# Side-chain edits in a nanobody designed against CheB

The target is the chemotaxis-specific methylesterase CheB, a response regulator from candidate division NC10 bacterium CSP1-5.

Target sequence, possibly a single domain: MKKIKILLANRPRMLREVVREIIEAQPDMEVVGEVPDPVELLVAVKDTVADAVILDLEDSEEPGLASHLLAGYPNLTIVGLAPNGKTAFVRPGRREIVDPTGANILSALRQASMSPCSSEEQVKKGESP

Starting nanobody (the binder), numbered sequentially like the target: EVQLVESGGGLVQPGGSLRLSCAASGRTFSSYPMGWYRQAPGKGRELVAGIDTSGDPFGYADSVKGRFTISRDNAKNTLYLQMNSLRPEDTAVYYCAFAQRDSGSSFYSFKRYWGQGTLVTVSS

In silico complex, binder last:
């Protein structure tokens, strides 16, 4: 199974440590770097070929760091997370994560990594063999 | 070995303008994203603006958007910060910086290179 590669860019160290623990407990995810500096983050996204970046909510607002990254990496998933943990958004699309618990953040990351169903006829709920 | 030297700081009145320069020594200047950072008294350093290797700016701090412009001239190995409509809260030591990957680590990490800084004081 291919792991979702995640960069952690939140500036508060305690928040980053909590998020890292949540992600590393998941068999389908890995943290490939902690890069809180935006200049370093730009290099890291290119070098690690990350699938997602988790960063501070203020960096996810437009225009800003998140929109710059998405211009260069349109398939990148960005999760903006407030330091108090009560507000989170997923980009692209700026979808709010209602009740941003660890589980809901993980669900958002997994949802973003799914490939669109392209030629499958009517995709029904449940697993498709 | 890379060395960075900032210049262009000084005393200016509110509403005034300054242009900071960062001269870089080294044949790989164009290979690095760069940033201007500032440190006000009693505070940590904060990113003011970054610029990628192609000259596209990113990461302007909210407090400087619309007033400051980062640019680079790769032929002259020089990074610039044009500061307009200066305010007393812009008073700080300004640093240019780039980062180099710290190879050999299993965890992605960086070694940061800084200049000595140039003082900007905005006061009536």
């Amino acid at each position: 199974m291919k792991k979702i590669k995640i960069l952690l860019a939140n500036r508060p160290r305690m928040l980053r440590e909590v998020v890292r623990e949540i992600i590393e407990a998941q068999p389908d995810m890995e943290v490939v770097g902690e890069v809180p500096d935006p200049v370093e983050l730009l290099v890291a996204v290119k070098d690690t070929v990350a699938d997602a970046v988790i960063l501070d909510l203020e960096d996810s607002e437009e225009p800003g760091l998140a929109s710059h990254l998405l211009a260069g990496y349109p398939n990148l998933t960005i999760v903006g997370l407030a330091p108090n943990g009560k507000t989170a958004f997923v980009r692209p699309g700026r979808r709010e994560i209602v009740d941003p618990t660890g589980a809901n953040i993980l669900s958002a990351l997994r949802q973003a990594s799914m490939s669109p169903c392209s030629s499958e006829e009517q995709v029904k709920k449940g697993e498709s063999p | 070995e890379v060395q960075l030297v900032e210049s262009g700081g000084g005393l200016v009145q509110p509403g005034g303008s300054l242009r900071l320069s960062c001269a870089a020594s080294g044949r790989t200047f164009s290979s690095y994203p760069m940033g201007w950072y500032r440190q006000a008294p009693g505070k940590g350093r904060e990113l003011v603006a970054g610029i990628d290797t192609s000259g596209d700016p990113f990461g302007y701090a909210d407090s400087v958007k619309g007033r400051f412009t980062i640019s680079r001239d790769n032929a002259k190995n020089t990074l610039y910060l044009q500061m307009n409509s200066l305010r007393p809260e812009d008073t700080a030591v300004y640093y240019c910086a780039f980062a180099q990957r710290d190879s050999g680590s299993s965890f992605y990490s960086f070694k940061r290179y800084w200049g000595q800084g140039t003082l900007v004081t905005v006061s009536s």

All structures and binding outcomes here are computer predictions, not measurements.

## CDR2 and CDR3 on the target's helical face

Trial 1 edits the binder's Phe58 to Ile and Arg112 to Ser, and is predicted to be very harmful relative to the starting design, the initial reference. Phe58 in CDR2 rests on the target's Pro38, Val39, Leu42 and His68, while Arg112 in CDR3 forms salt bridges with its Asp37 and Glu40. The variant has no reliable pose, perhaps because it gives up both a broad ring and a complementary charge.

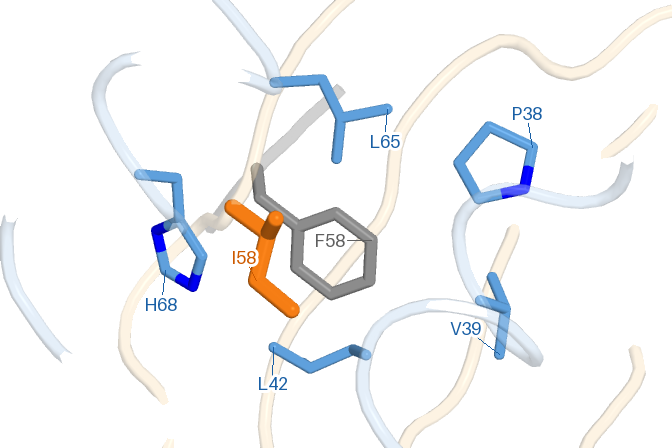
Phe58 to Ile, laid onto the reference pose near the target's Pro38, Val39, Leu42 and His68, with the old side chain gray, the new one orange and target residues blue. The close-ups each come from a single predicted structure, whose polar contacts are dashed; the text counts only contacts that most of the models share.

Trial 2, Phe58 to Tyr with Tyr108 to His, comes out far behind in the prediction. Tyr108 in CDR3 lies against the target's Ala44, Asp47 and Thr48, hydrogen bonding to Asp47. Both edits put more polar rings at packed positions, which may explain why the binder cannot be placed with confidence.

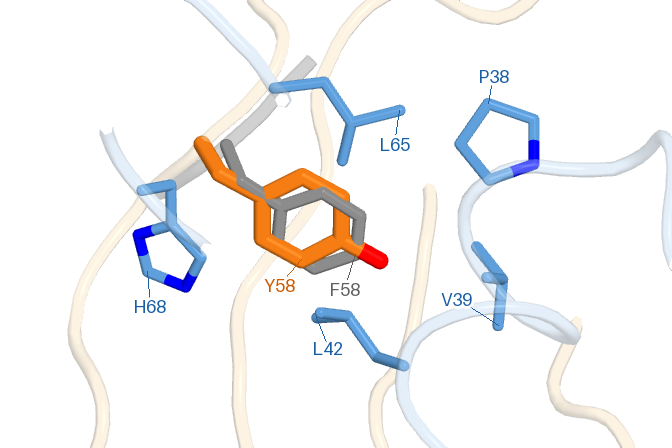
Phe58 to Tyr near the target's Pro38, Val39, Leu42 and His68.

Trial 3 pairs Phe58 to Tyr with Arg112 to Asn and is predicted to destabilize the complex severely. The pose is again uncertain. Neutral Asn cannot replace the salt bridges, so the added hydroxyl at position 58 need not be the cause.

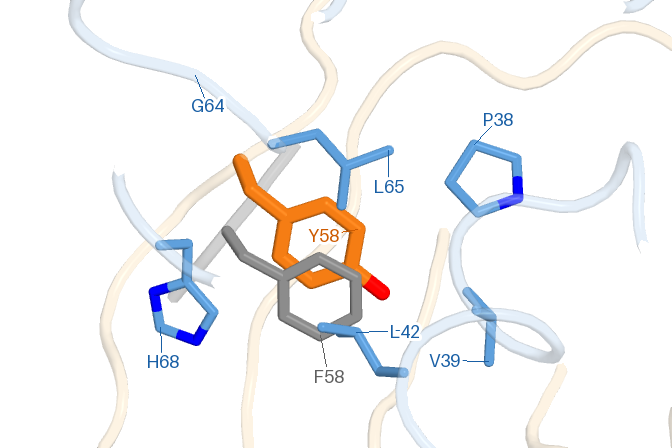
Phe58 to Tyr amid the target's Pro38, Leu42, Gly64 and Leu65.

For trial 4, Tyr108 to Leu and Phe110 to Asn, the predicted effect is strongly negative. Phe110 in CDR3 covers the target's Val35, Glu40, Val43 and Ala44. No dependable pose emerges, plausibly because two neighbouring rings leave a largely nonpolar surface together.

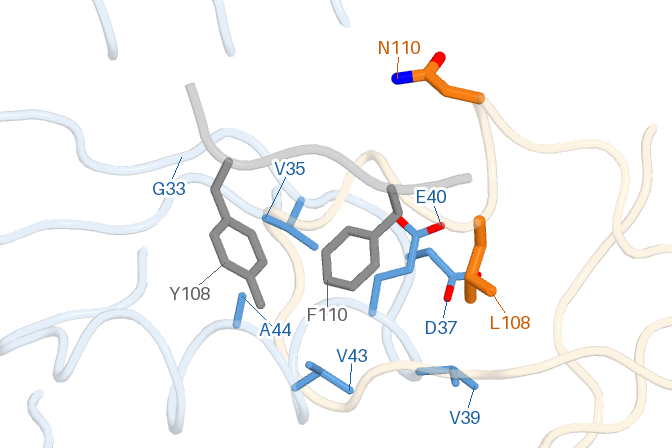
Tyr108 to Leu and Phe110 to Asn, laid onto the reference pose near the target's Val35, Glu40, Val43 and Ala44.

## CDR1 and the acidic side of the interface

Trial 5, Met34 to Lys with Arg112 to Pro, is predicted to be very harmful. Met34 in CDR1 only grazes the target's Val39, but this position usually faces the nanobody's core, where a charge is costly. That, or proline's inability to form salt bridges, could account for the unresolved pose.

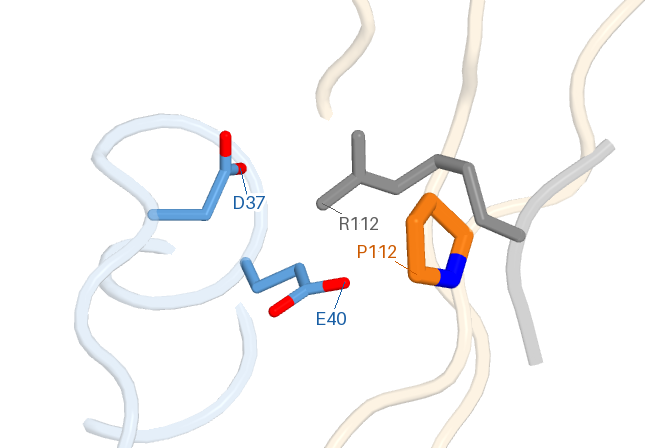
Arg112 to Pro beside the target's Asp37 and Glu40.

Trial 6 edits Gly35 to Met and Arg101 to Lys, and falls far behind in the prediction. Gly35 in CDR1 merely brushes the target's Val39, as Arg101 in CDR3 does its Asp47. Such faint contacts do not explain the absence of a trustworthy pose, though Met may need room that glycine leaves free.

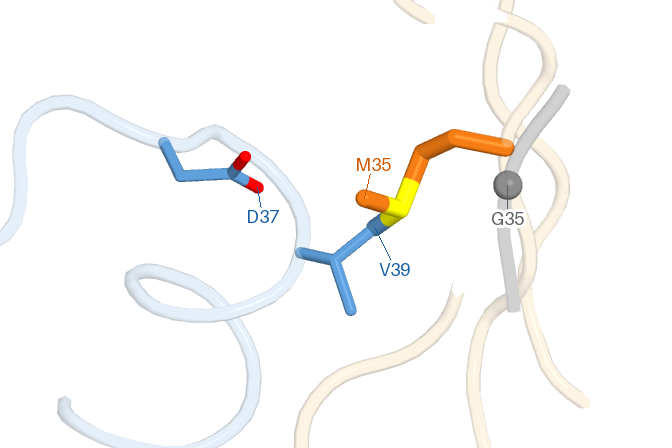
Gly35 to Met near the target's Asp37 and Val39.

In trial 7, Phe58 to Asn and Tyr108 to Arg are predicted to destabilize the complex greatly. Polar or charged groups replace two packed rings, and the binder finds no convincing placement. Any attraction between Arg and the target's Asp47 seems insufficient to compensate.

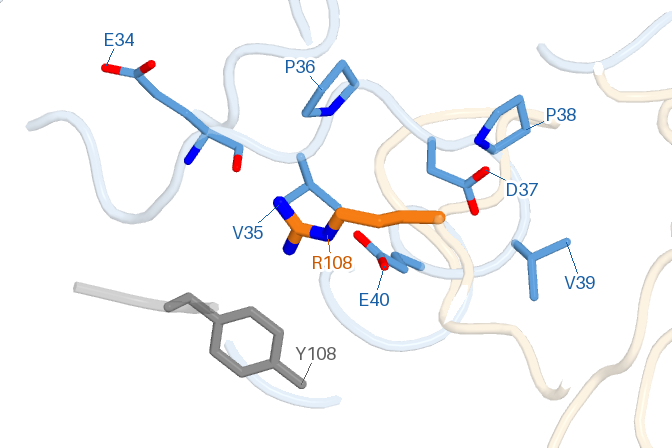
Tyr108 to Arg, laid onto the reference pose, with the target's residues from Glu34 to Glu40.

Trial 8, Arg101 to Pro with Arg112 to Lys, is predicted to be helpful. Lys112 keeps the salt bridges to the target's Asp37 and Glu40, unlike the neutral replacements, which cannot form them. Pro101 settles against the target's Val43 and Asp47, where Arg made scant contact, and may also stiffen CDR3. Both edits enter the reference.

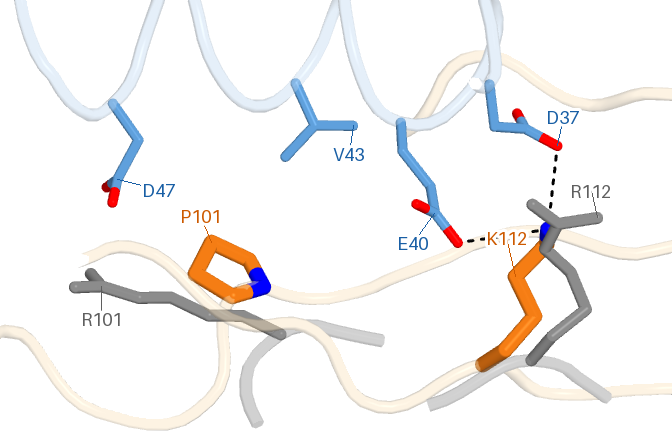
Arg112 to Lys and Arg101 to Pro with the target's Asp37, Glu40, Val43 and Asp47.

## The CDR3 rings and the CDR2 rim

Trial 9 edits Asp52 to His and Tyr108 to Phe, and the predicted effect is positive. In CDR2, His52 gives up Asp's hydrogen bond to the target's His68 and only skims its Leu42. Phe108 retains the packing of Tyr, extends it to the target's Val35 and Val43, and forms a backbone hydrogen bond with its Val32. The binder's Phe110 meanwhile leaves Val35 and Val43. A ring without a hydroxyl may sit better on these valines, although the edits are not separated. Both are carried forward.

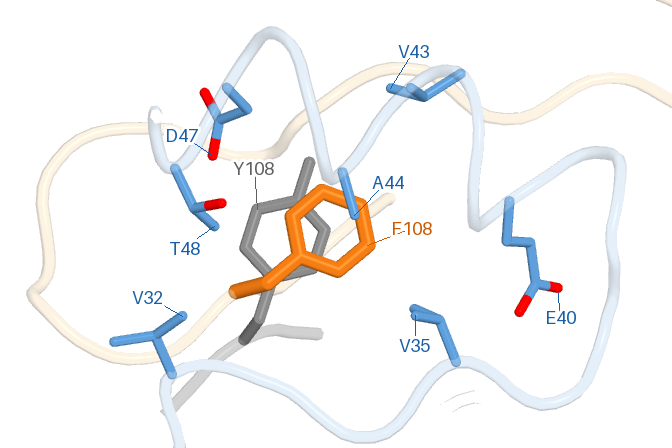
Tyr108 to Phe among the target's Val32, Val35, Val43, Ala44 and Thr48.

Trial 10, Pro101 to Lys and Phe108 to Ile, comes out behind in the prediction. Lys101 trades the target's Val43 for Ala44 and stays against Asp47 without forming a salt bridge. Ile108 keeps the backbone bond but exchanges the ring's broad footprint for the target's Leu7. The binder's Phe110 spreads onto the vacated surface, apparently without making up the loss.

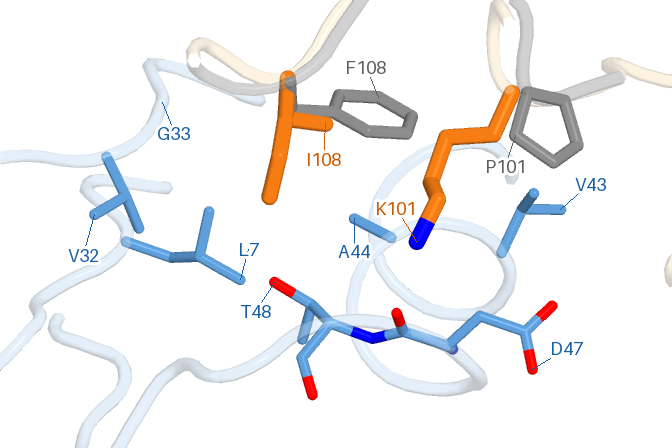
Phe108 to Ile and Pro101 to Lys near the target's Leu7, Val32, Val43 and Asp47.

Trial 11 combines Gly59 to Asn with Phe107 to Asp and is predicted to be very harmful. Asn59 in CDR2 gains packing on the target's Pro38 and a hydrogen bond to the target's Asp59. However, Phe107 in CDR3 lies along the target's Val31, Val32 and Gly33, whereas Asp holds no lasting contact. The binder's Phe108 also loses its backbone bond and valine packing, suggesting that Phe107 helps seat its neighbour.

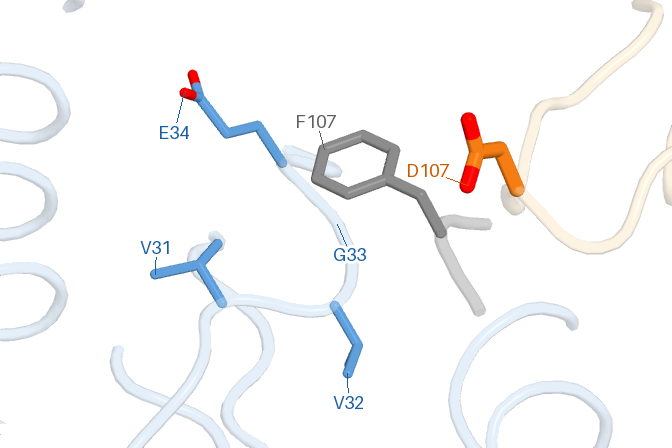
Phe107 to Asp beside the target's Val31, Val32, Gly33 and Glu34.

Trial 12, Gly59 to Arg with Phe108 to Leu, is predicted to destabilize the complex. Arg59 forms a salt bridge with the target's Asp59 but approaches its Arg11, where repulsion may offset the gain. Leu108 touches the target's Gly33, Ala44 and Thr48, yet loses the backbone bond and the valine contacts.

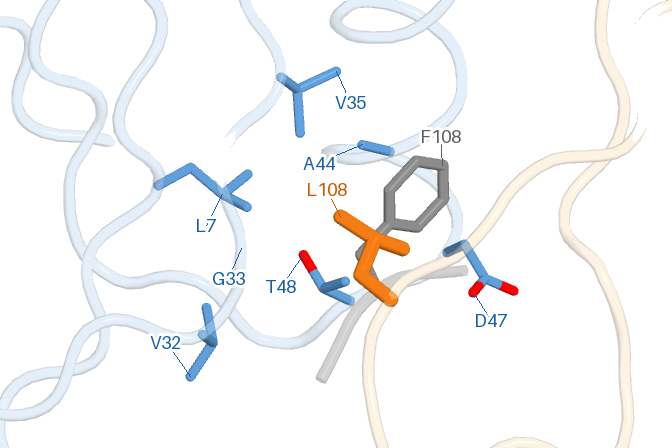
Phe108 to Leu near the target's Gly33, Val35, Ala44 and Thr48.

Trial 13 edits Gly59 to His and Phe108 to Val and is predicted to be harmless, with no clear gain, so the reference stands. Val108 preserves the backbone bond and packing on the target's Ala44 and Thr48. His59 reaches the target's Pro38, and the binder's Phe110 regains the target's Val35. These additions may balance the missing ring.

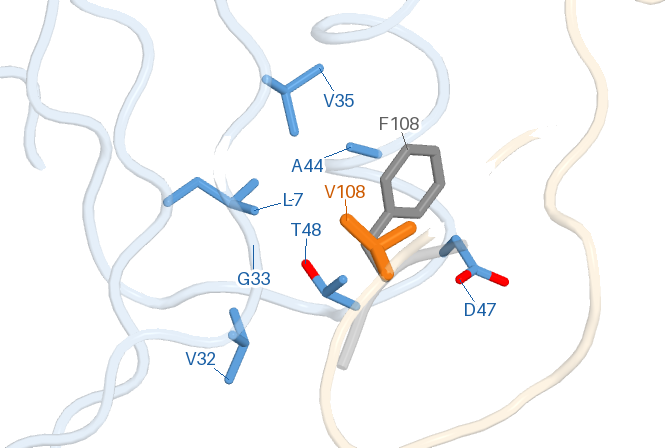
Phe108 to Val near the target's Val32, Ala44 and Thr48.

Trial 14, His52 to Asp with Gly59 to Gln, comes out ahead in the prediction. Asp52 restores the hydrogen bond to the target's His68, and the binder's Phe58 again packs on that histidine. Gln59 lightly touches the target's Arg11, Pro38, Asp59 and Leu65, a mixed surface that may suit a neutral polar group. Both edits join the reference, and the result hints that Phe108 drove the gain in trial 9.

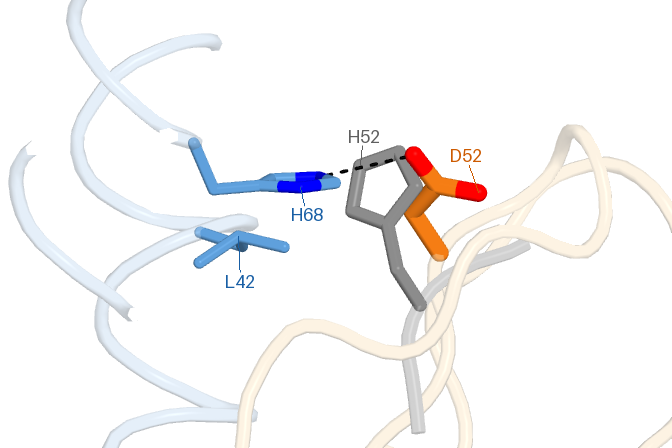
His52 to Asp beside the target's Leu42 and His68.

For trial 15, Pro33 to Ser and Ser106 to Asp, the predicted effect is strongly negative. Pro33 in CDR1 sits on the target's Leu42 and Val43, while Ser106 in CDR3 hardly meets its Val32. The pose becomes unreliable, possibly through lost nonpolar packing or added negative charge near an acidic surface.

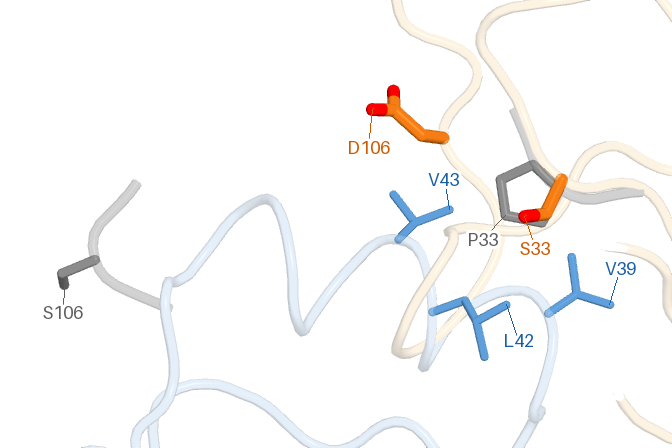
Pro33 to Ser and Ser106 to Asp, laid onto the reference pose, with the target's Val39, Leu42 and Val43.

## The interface as a whole

The best design, from trial 14, carries Gln59, Pro101, Phe108 and Lys112. It has a confidently modelled interface and comes out far ahead of the start in the prediction.

Its sequence: EVQLVESGGGLVQPGGSLRLSCAASGRTFSSYPMGWYRQAPGKGRELVAGIDTSGDPFQYADSVKGRFTISRDNAKNTLYLQMNSLRPEDTAVYYCAFAQPDSGSSFFSFKKYWGQGTLVTVSS

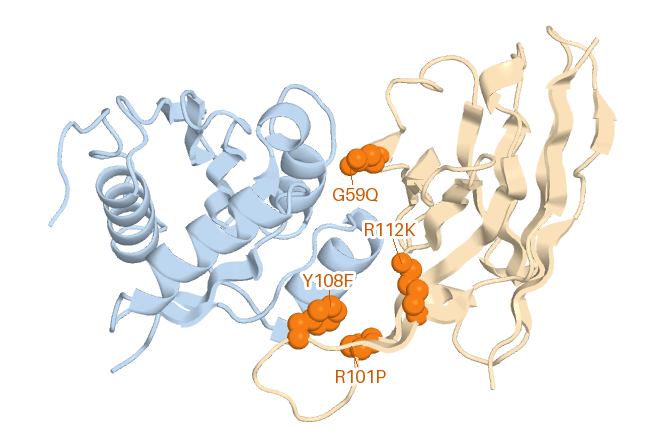
The final complex, with the target pale blue, the binder pale orange and side chains that differ from the start as orange spheres.

Because the edits come in pairs, preferences at single positions remain inferences. The predictions favor nonpolar coverage of the target's helical face, with the binder's Phe58 on Pro38, Val39 and Leu42, and its Pro33 and Pro101 around Val43. They favor Phe107 along the target's Val31 to Gly33 and Phe108 across its Val35, Val43, Ala44 and Thr48, although Val108 is tolerated alongside His59.

Around this patch, the predictions favor a positive side chain at binder position 112 facing the target's Asp37 and Glu40, Asp52 bonding to its His68, and neutral Gln at 59. They disfavor variants that remove the charge at 112, put polar or charged groups in place of the rings at 58, 107, 108 and 110, or alter CDR1 positions 33 to 35.